# Sequence edits in a minibinder against a bacterial glyoxalase family protein

The target was a bacterial glyoxalase family protein.

Target sequence: MSKHINGIGGFFFRSENPEILKNWYIEILGIDIQNMVWQQQSGPTVFEPFSKNTDYFSKDKMWMINFRVSNLKSFIEELKKKGVEVEEREEWNSVPEIGVFARVYDPEGNAIELWQPAEK

Starting binder sequence: PSPEERLMELIMELIEAAKGDAERAEELMREIRRLMREHPHELSAWEAPVPILFMLVREEIASQ

The two are predicted to dock like this:
């Protein structure tokens, strides 16, 4: 069967204050978005629907985004200095082959997973 | 063993199987999914890490 879908071309979600929220992602998380375009580094993307009854993230949210991060320990320190609360769990650091994870929330309560893949 | 202890045992076995036993790796991935379905509350923190692990395992197998 021919492959017609080549990747994710955009991500659109509802916001109470879209300009303020967008600026938070750019300025606090450091995502290099210019004119709604983010030129991402290539890498694997996991596509995994969770059960509607998952408690991995809030029941009133339809999605959660996972960002790949190259130096999570340093990034966590920077985020904390900026006043961002960072959630860490033992489970997210217990399998080195997966890498390490942390979680933050944007100003509107959307959970954001930060993942540093293991080095090969 | 607790569900988390059993999950860790299965994960360690899966990482080893991914080095050259693709059939065993697929069996282990099915068992891990079953365990998580049976204990969704106790293992909820693993709902994203496990699919990421499965992706990494499949990439490793494909590279062989």
């Amino acid at each position: 069967m021919s492959k017609h879908i080549n990747g994710i071309g955009g991500f659109f979600f509802r916001s109470e204050n879209p300009e303020i929220l967008k600026n938070w992602y750019i300025e606090i998380l450091g995502i290099d978005i210019q004119n709604m375009v983010w030129q991402q580094q290539s890498g694997p993307t996991v596509f995994e629907p969770f059960s509607k009854n998952t408690d991995y993230f809030s029941k009133d949210k339809m999605w959660m985004i996972n960002f790949r991060v190259s130096n999570l320990k340093s990034f966590i320190e920077e985020l904390k200095k900026k006043g961002v609360e960072v959630e860490e769990r033992e489970e997210w650091n217990s399998v080195p082959e997966i890498g390490v994870f942390a979680r933050v929330y944007d100003p509107e309560g959307n959970a954001i997973e930060l993942w540093q893949p293991a080095e090969k | 063993p607790s569900p988390e202890e059993r999950l860790m045992e299965l994960i360690m076995e899966l990482i080893e199987a991914a080095k050259g036993d693709a059939e065993r790796a697929e069996e282990l991935m099915r068992e891990i999914r079953r365990l998580m379905r049976e204990h969704p509350h106790e293992l909820s923190a693993w709902e994203a890490p496990v699919p990421i692990l499965f992706m990494l395992v499949r990439e490793e197998i494909a590279s062989q």

All structures and changes in binding were predicted by computation, and none was checked experimentally.

## A45F, E47V and I52N

The first mutant combined A45F, E47V and I52N and was predicted to bind far more weakly than the starting design, which remained the lead. Originally, binder A45 hydrogen-bonded through the backbone to target W92, E47 lay against target F50 and Y56, and I52 sat among target V46, I98, F101 and W115. The mutant could not be placed reliably. Asparagine probably suited that hydrophobic patch poorly, although its effect was not isolated.

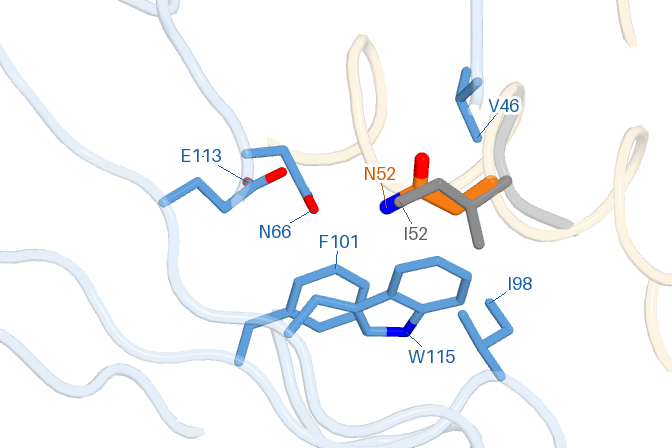
Binder edit I52N among target V46, I98, F101 and W115, with the old side chain gray, the new one orange and target residues blue. Here and below, any dashes link polar atoms that lie close in one sampled model; the text goes by what most predictions agree on, which may be fewer bonds.

## E47Q, A48V and P49Q

With E47Q, A48V and P49Q, computed binding went down, and the mutant was set aside. Binder Q47 kept the glutamate's contacts without its charge, V48 added target F50, and Q49 exchanged target Y56 for I98 while staying against F101. Nearby, binder A45 lost its backbone hydrogen bond to target W92, and binder W46 left target V95. Replacing the rigid proline may have unsettled this loop.

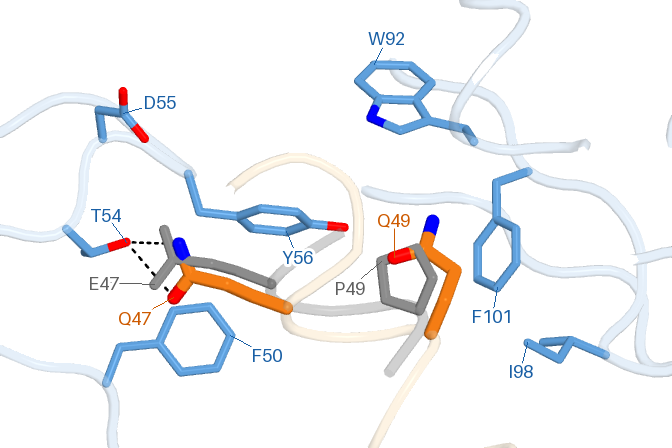
E47Q and P49Q with target F50, T54, Y56, I98 and F101.

## A45P

A45P alone left predicted binding about the same and was not retained. Proline preserved this binder loop position's contact with target E91 and its backbone hydrogen bond to target W92. It also reached target R89, with no apparent benefit.

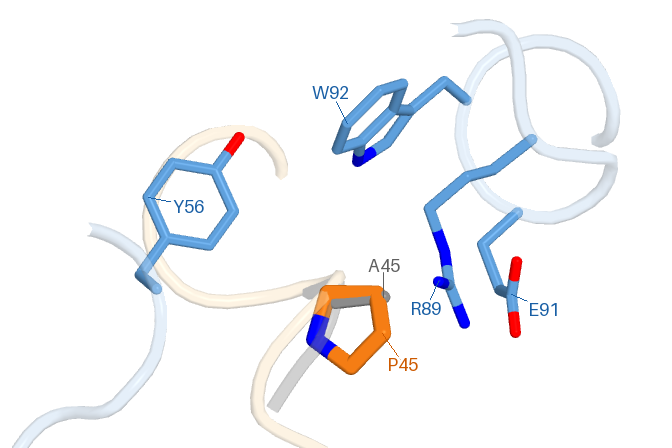
A45P beside target R89, E91 and W92.

## E47Q

The single mutant E47Q was predicted to bind more tightly and became the current lead. At the start of binder helix 3, glutamate had held a negative charge close to target D55. Glutamine hydrogen-bonded to that aspartate instead, while keeping the hydrogen bond to target T54 and the contacts with target F50 and Y56. The gain probably came from relieving repulsion with a side chain of nearly the same shape.

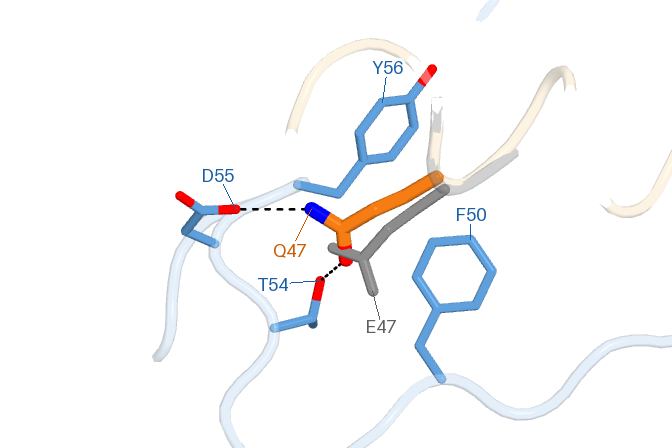
E47Q with target F50, T54, D55 and Y56.

## I11W and W46N

Together, I11W and W46N were expected to reduce affinity sharply and were discarded. In the current lead, binder I11 on helix 1 touched target V95, and the binder's loop residue W46 covered target E91, S94 and V95. No dependable model of the mutant complex emerged. Crowding at position 11 and loss of the broad ring at position 46 were both plausible causes.

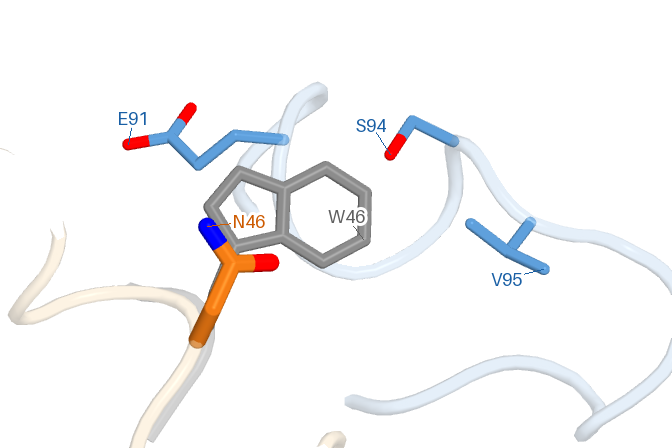
W46N near target E91, S94 and V95.

## A48L

A48L made computed binding fall steeply, so alanine stayed. The small binder side chain on helix 3 had rested against target Y56, and with leucine the binder's placement became uncertain. Because this edit stood alone, it suggested that the site had too little room for leucine.

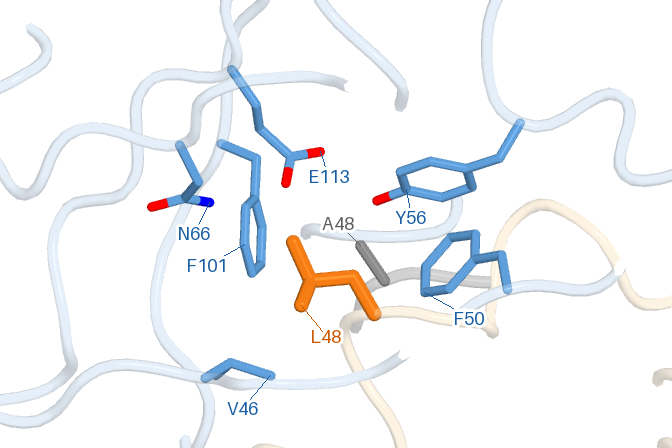
A48L among target F50, Y56, F101 and E113.

## I15F and A48S

The mutant carrying I15F and A48S was predicted to bind about as well as the current lead and did not replace it. On binder helix 1, F15 kept contact with target E97 and added V95. Binder S48 hydrogen-bonded to target Y56 and E113, and binder R33 formed a salt bridge with target E48. These added contacts did not explain the unchanged outcome.

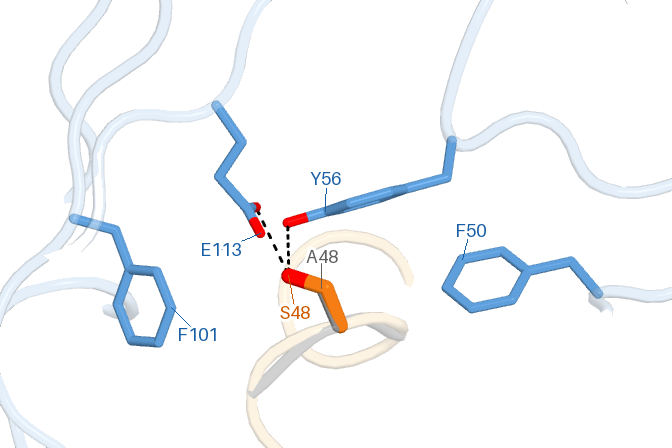
A48S with target F50, Y56, F101 and E113.

## A45P, A48T and P49K

Combining A45P, A48T and P49K was expected to enhance affinity, and all three joined E47Q in the current lead. Binder P49 had touched only target F101, whereas lysine ran along target W92, I98 and F101, hydrogen-bonded to Y56 and formed a salt bridge with E113. Binder T48 contacted target F50 and hydrogen-bonded to Y56 and E113.

Binder H41 gained a hydrogen bond to target D55 as binder Q47 lost its own. Binder W46 traded contact with target V95 for hydrogen bonds to target S94 and the E91 backbone, while position 45 lost its bond to target W92. Lysine seemed well suited to a hydrophobic site containing an acid, given its long carbon chain and charged tip, but no single edit could be credited.

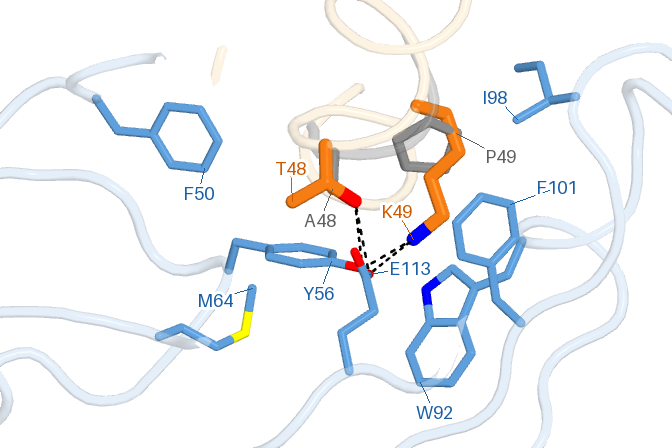
P49K and A48T among target F50, Y56, W92, I98, F101 and E113.

## S44Y, T48F and P51Y

With S44Y, T48F and P51Y, the binder was predicted to bind far worse, and the current lead stood. Binder S44 had hydrogen-bonded to target D55, T48 had bonded to target Y56 and E113, and P51 had touched target E48. The mutant had no trustworthy bound arrangement. Aromatic rings may have overfilled these sites, as leucine appeared to do at position 48.

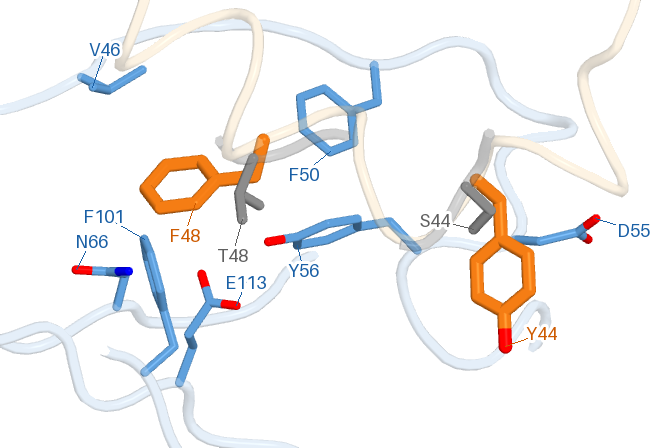
T48F and S44Y with target F50, D55, Y56 and E113.

## P40I, S44V and T48V

P40I, S44V and T48V together lowered computed binding greatly and were dropped. Binder position 40 made no lasting target contact before or after. Both valines lay against target F50 and Y56, but lacked the hydroxyls that had bonded to target D55, Y56 and E113. Hydrogen bonds from binder H41 to target D55 and binder W46 to target E91 also disappeared. Since valine resembles threonine in size, lost polar contacts seemed a likelier cause than crowding at position 48.

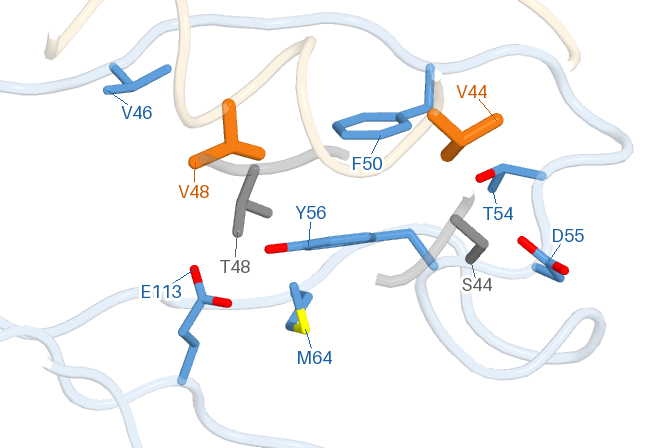
T48V and S44V near target F50, D55, Y56 and E113.

## H41E

On its own, H41E was predicted to weaken binding, so histidine was kept. This binder loop residue had hydrogen-bonded to target D55, which glutamate scarcely reached. The lost bond and the proximity of two acids probably outweighed a new contact between binder I52 and target V46.

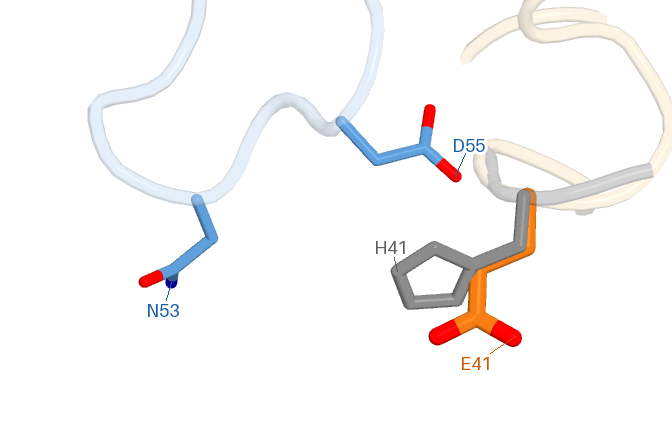
H41E beside target N53 and D55.

## E4W and E13Q

The helix 1 mutant with E4W and E13Q was predicted to bind better and became the current lead. Binder E4 had lacked a stable contact, whereas W4 rested against target E91; position 13 stayed off the interface. Binder W46 shifted its side-chain contacts from target E91 and S94 toward V95 and I98. Binder P51 gained target V46, and T48 lost its hydrogen bond to target Y56. The contacts pointed to tryptophan's added surface, but the edits were not separated, and both removed negative charge from a binder facing an acidic site.

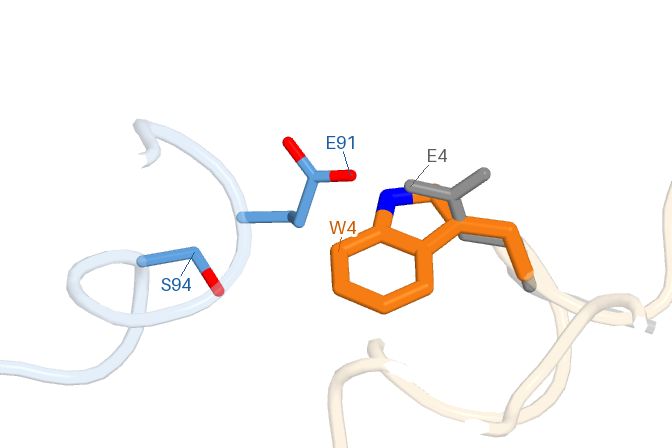
E4W with target E91 and S94.

## M12R, E31Q and R37E

Computed binding was essentially unchanged by M12R, E31Q and R37E, and none was adopted. Binder M12 had touched target V95, a contact that arginine did not maintain. Positions 31 and 37 on helix 2 had no persistent target partner in either form. A salt bridge gained between binder R33 and target E48 may have offset the loss.

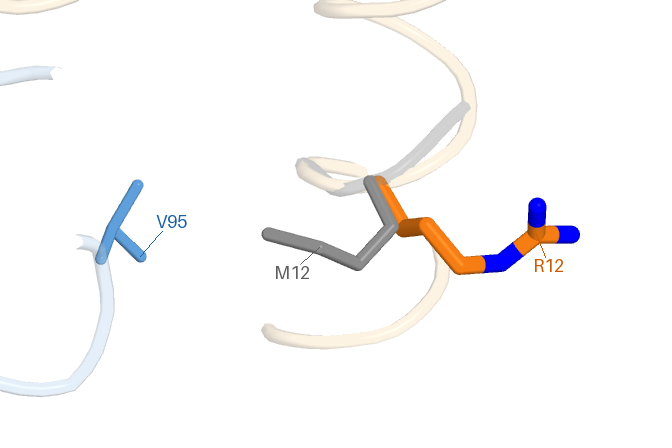
M12R near target V95.

## G20T, E31Q and H41E

The combination of G20T, E31Q and H41E was expected to reduce affinity and was not carried forward. Binder positions 20 and 31 made no consistent target contact, while E41 again gave up the hydrogen bond to target D55. Target V46 contacted binder I52 in place of P51. The result matched that of H41E alone, making this edit the likely cause.

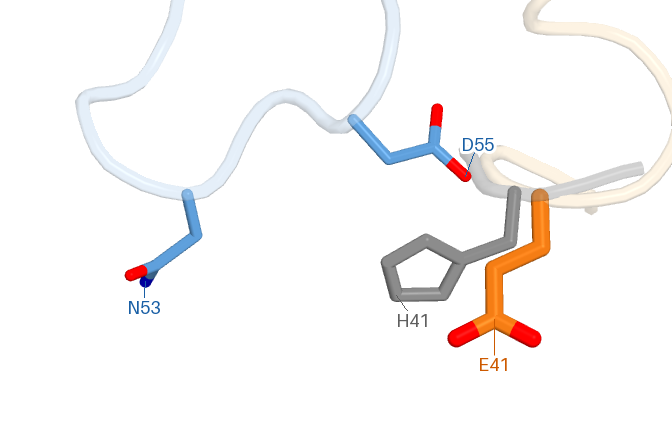
H41E with target N53 and D55.

## W4K and T48K

The mutant with W4K and T48K was predicted to bind much more weakly, leaving the current lead in place. Binder W4 had covered target E91, and T48 had fitted against target F50, Y56 and E113. The new complex could not be modelled with confidence. Although both positions faced acids, charge complementarity was apparently insufficient, perhaps because lysine was too long for position 48.

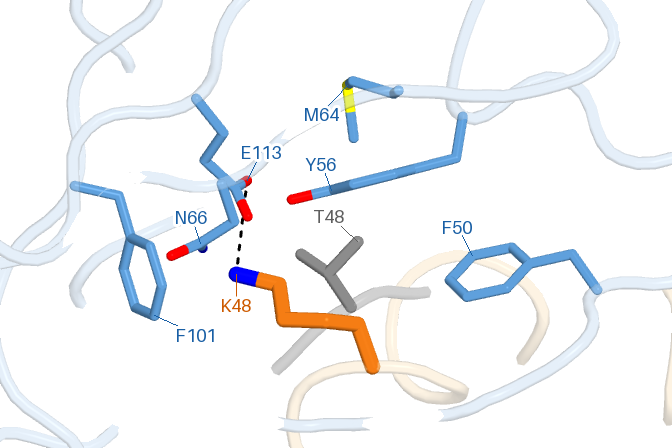
T48K among target F50, Y56, F101 and E113.

## M12L, S44L and Q47W

M12L, S44L and Q47W sent computed binding sharply down and were rejected. Binder L12 lost contact with target V95, and L44 lay against target D55 and Y56 without serine's hydrogen bond. Binder W47 still touched target F50 and Y56 but no longer bonded to T54. Gains elsewhere, including a hydrogen bond from binder T48 to target Y56, did not compensate. Covering polar target groups without bonding to them may have been costly.

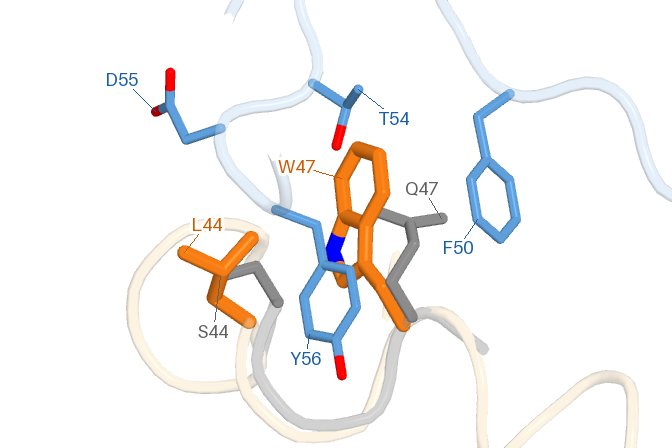
Q47W and S44L with target F50, T54, D55 and Y56.

## P1M and H41E

With P1M and H41E, the binder was predicted to bind worse, and neither edit was kept. Its N-terminal residue had no stable target contact in either form. Binder M55 gained contact with target W115, but E41 once more lost the hydrogen bond to target D55, the probable source of the decline.

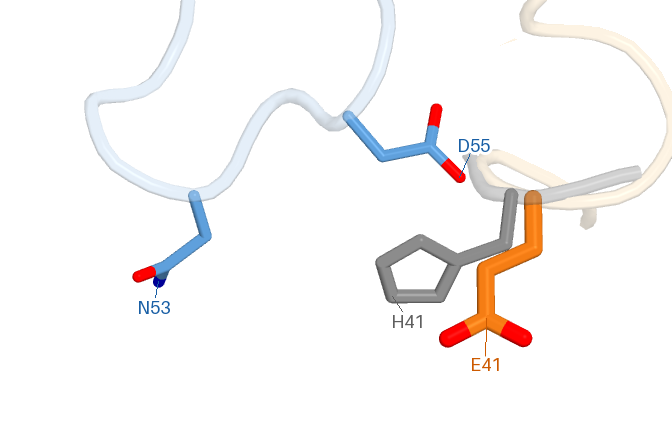
H41E near target N53 and D55.

## The best design and what the predictions favored

The best design carried E4W, E13Q, A45P, E47Q, A48T and P49K. It was predicted to bind far more tightly than the starting design, with a confidently modelled interface.

Final binder sequence: PSPWERLMELIMQLIEAAKGDAERAEELMREIRRLMREHPHELSPWQTKVPILFMLVREEIASQ

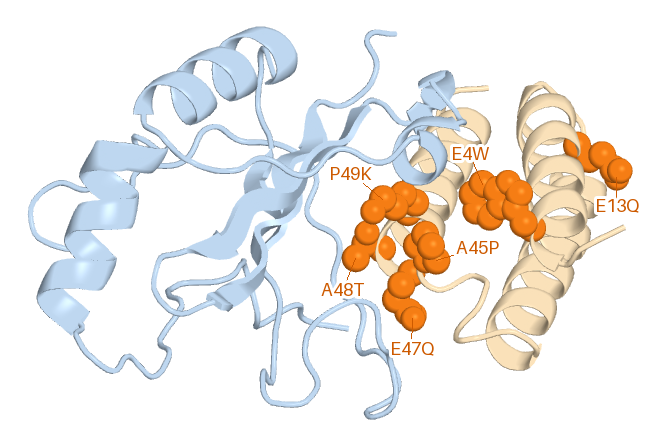
The whole final complex, with the target pale blue, the binder pale orange and side chains that differ from the start as orange spheres.

Binder helix 3 and the preceding loop carried most of the interface. There the predictions favored neutral, polar glutamine at position 47 beside target T54 and D55. They also favored small, hydroxyl-bearing threonine at 48 together with lysine at 49, both reaching target E113. In the loop, the preferred designs kept hydrogen-bond donors H41 and S44 facing target D55, and the large ring of W46 near target E91 and V95.

Hydrophobic contacts surrounded this polar center. Binder P51, I52, L53, M55 and L56 covered a target surface formed by P44, V46, I98, F101 and W115, and binder E60 paired with target K120, though most of these positions were never varied. From helix 1, binder W4, I11, M12 and I15 met target E91, V95 and E97.

Single edits showed that the predictions disfavored acids at binder positions 41 and 47 and leucine at 48. Combined edits suggested, less directly, also avoiding other large residues at 48, hydrophobic replacements at 44 and 47, and small polar replacements for W46 and I52.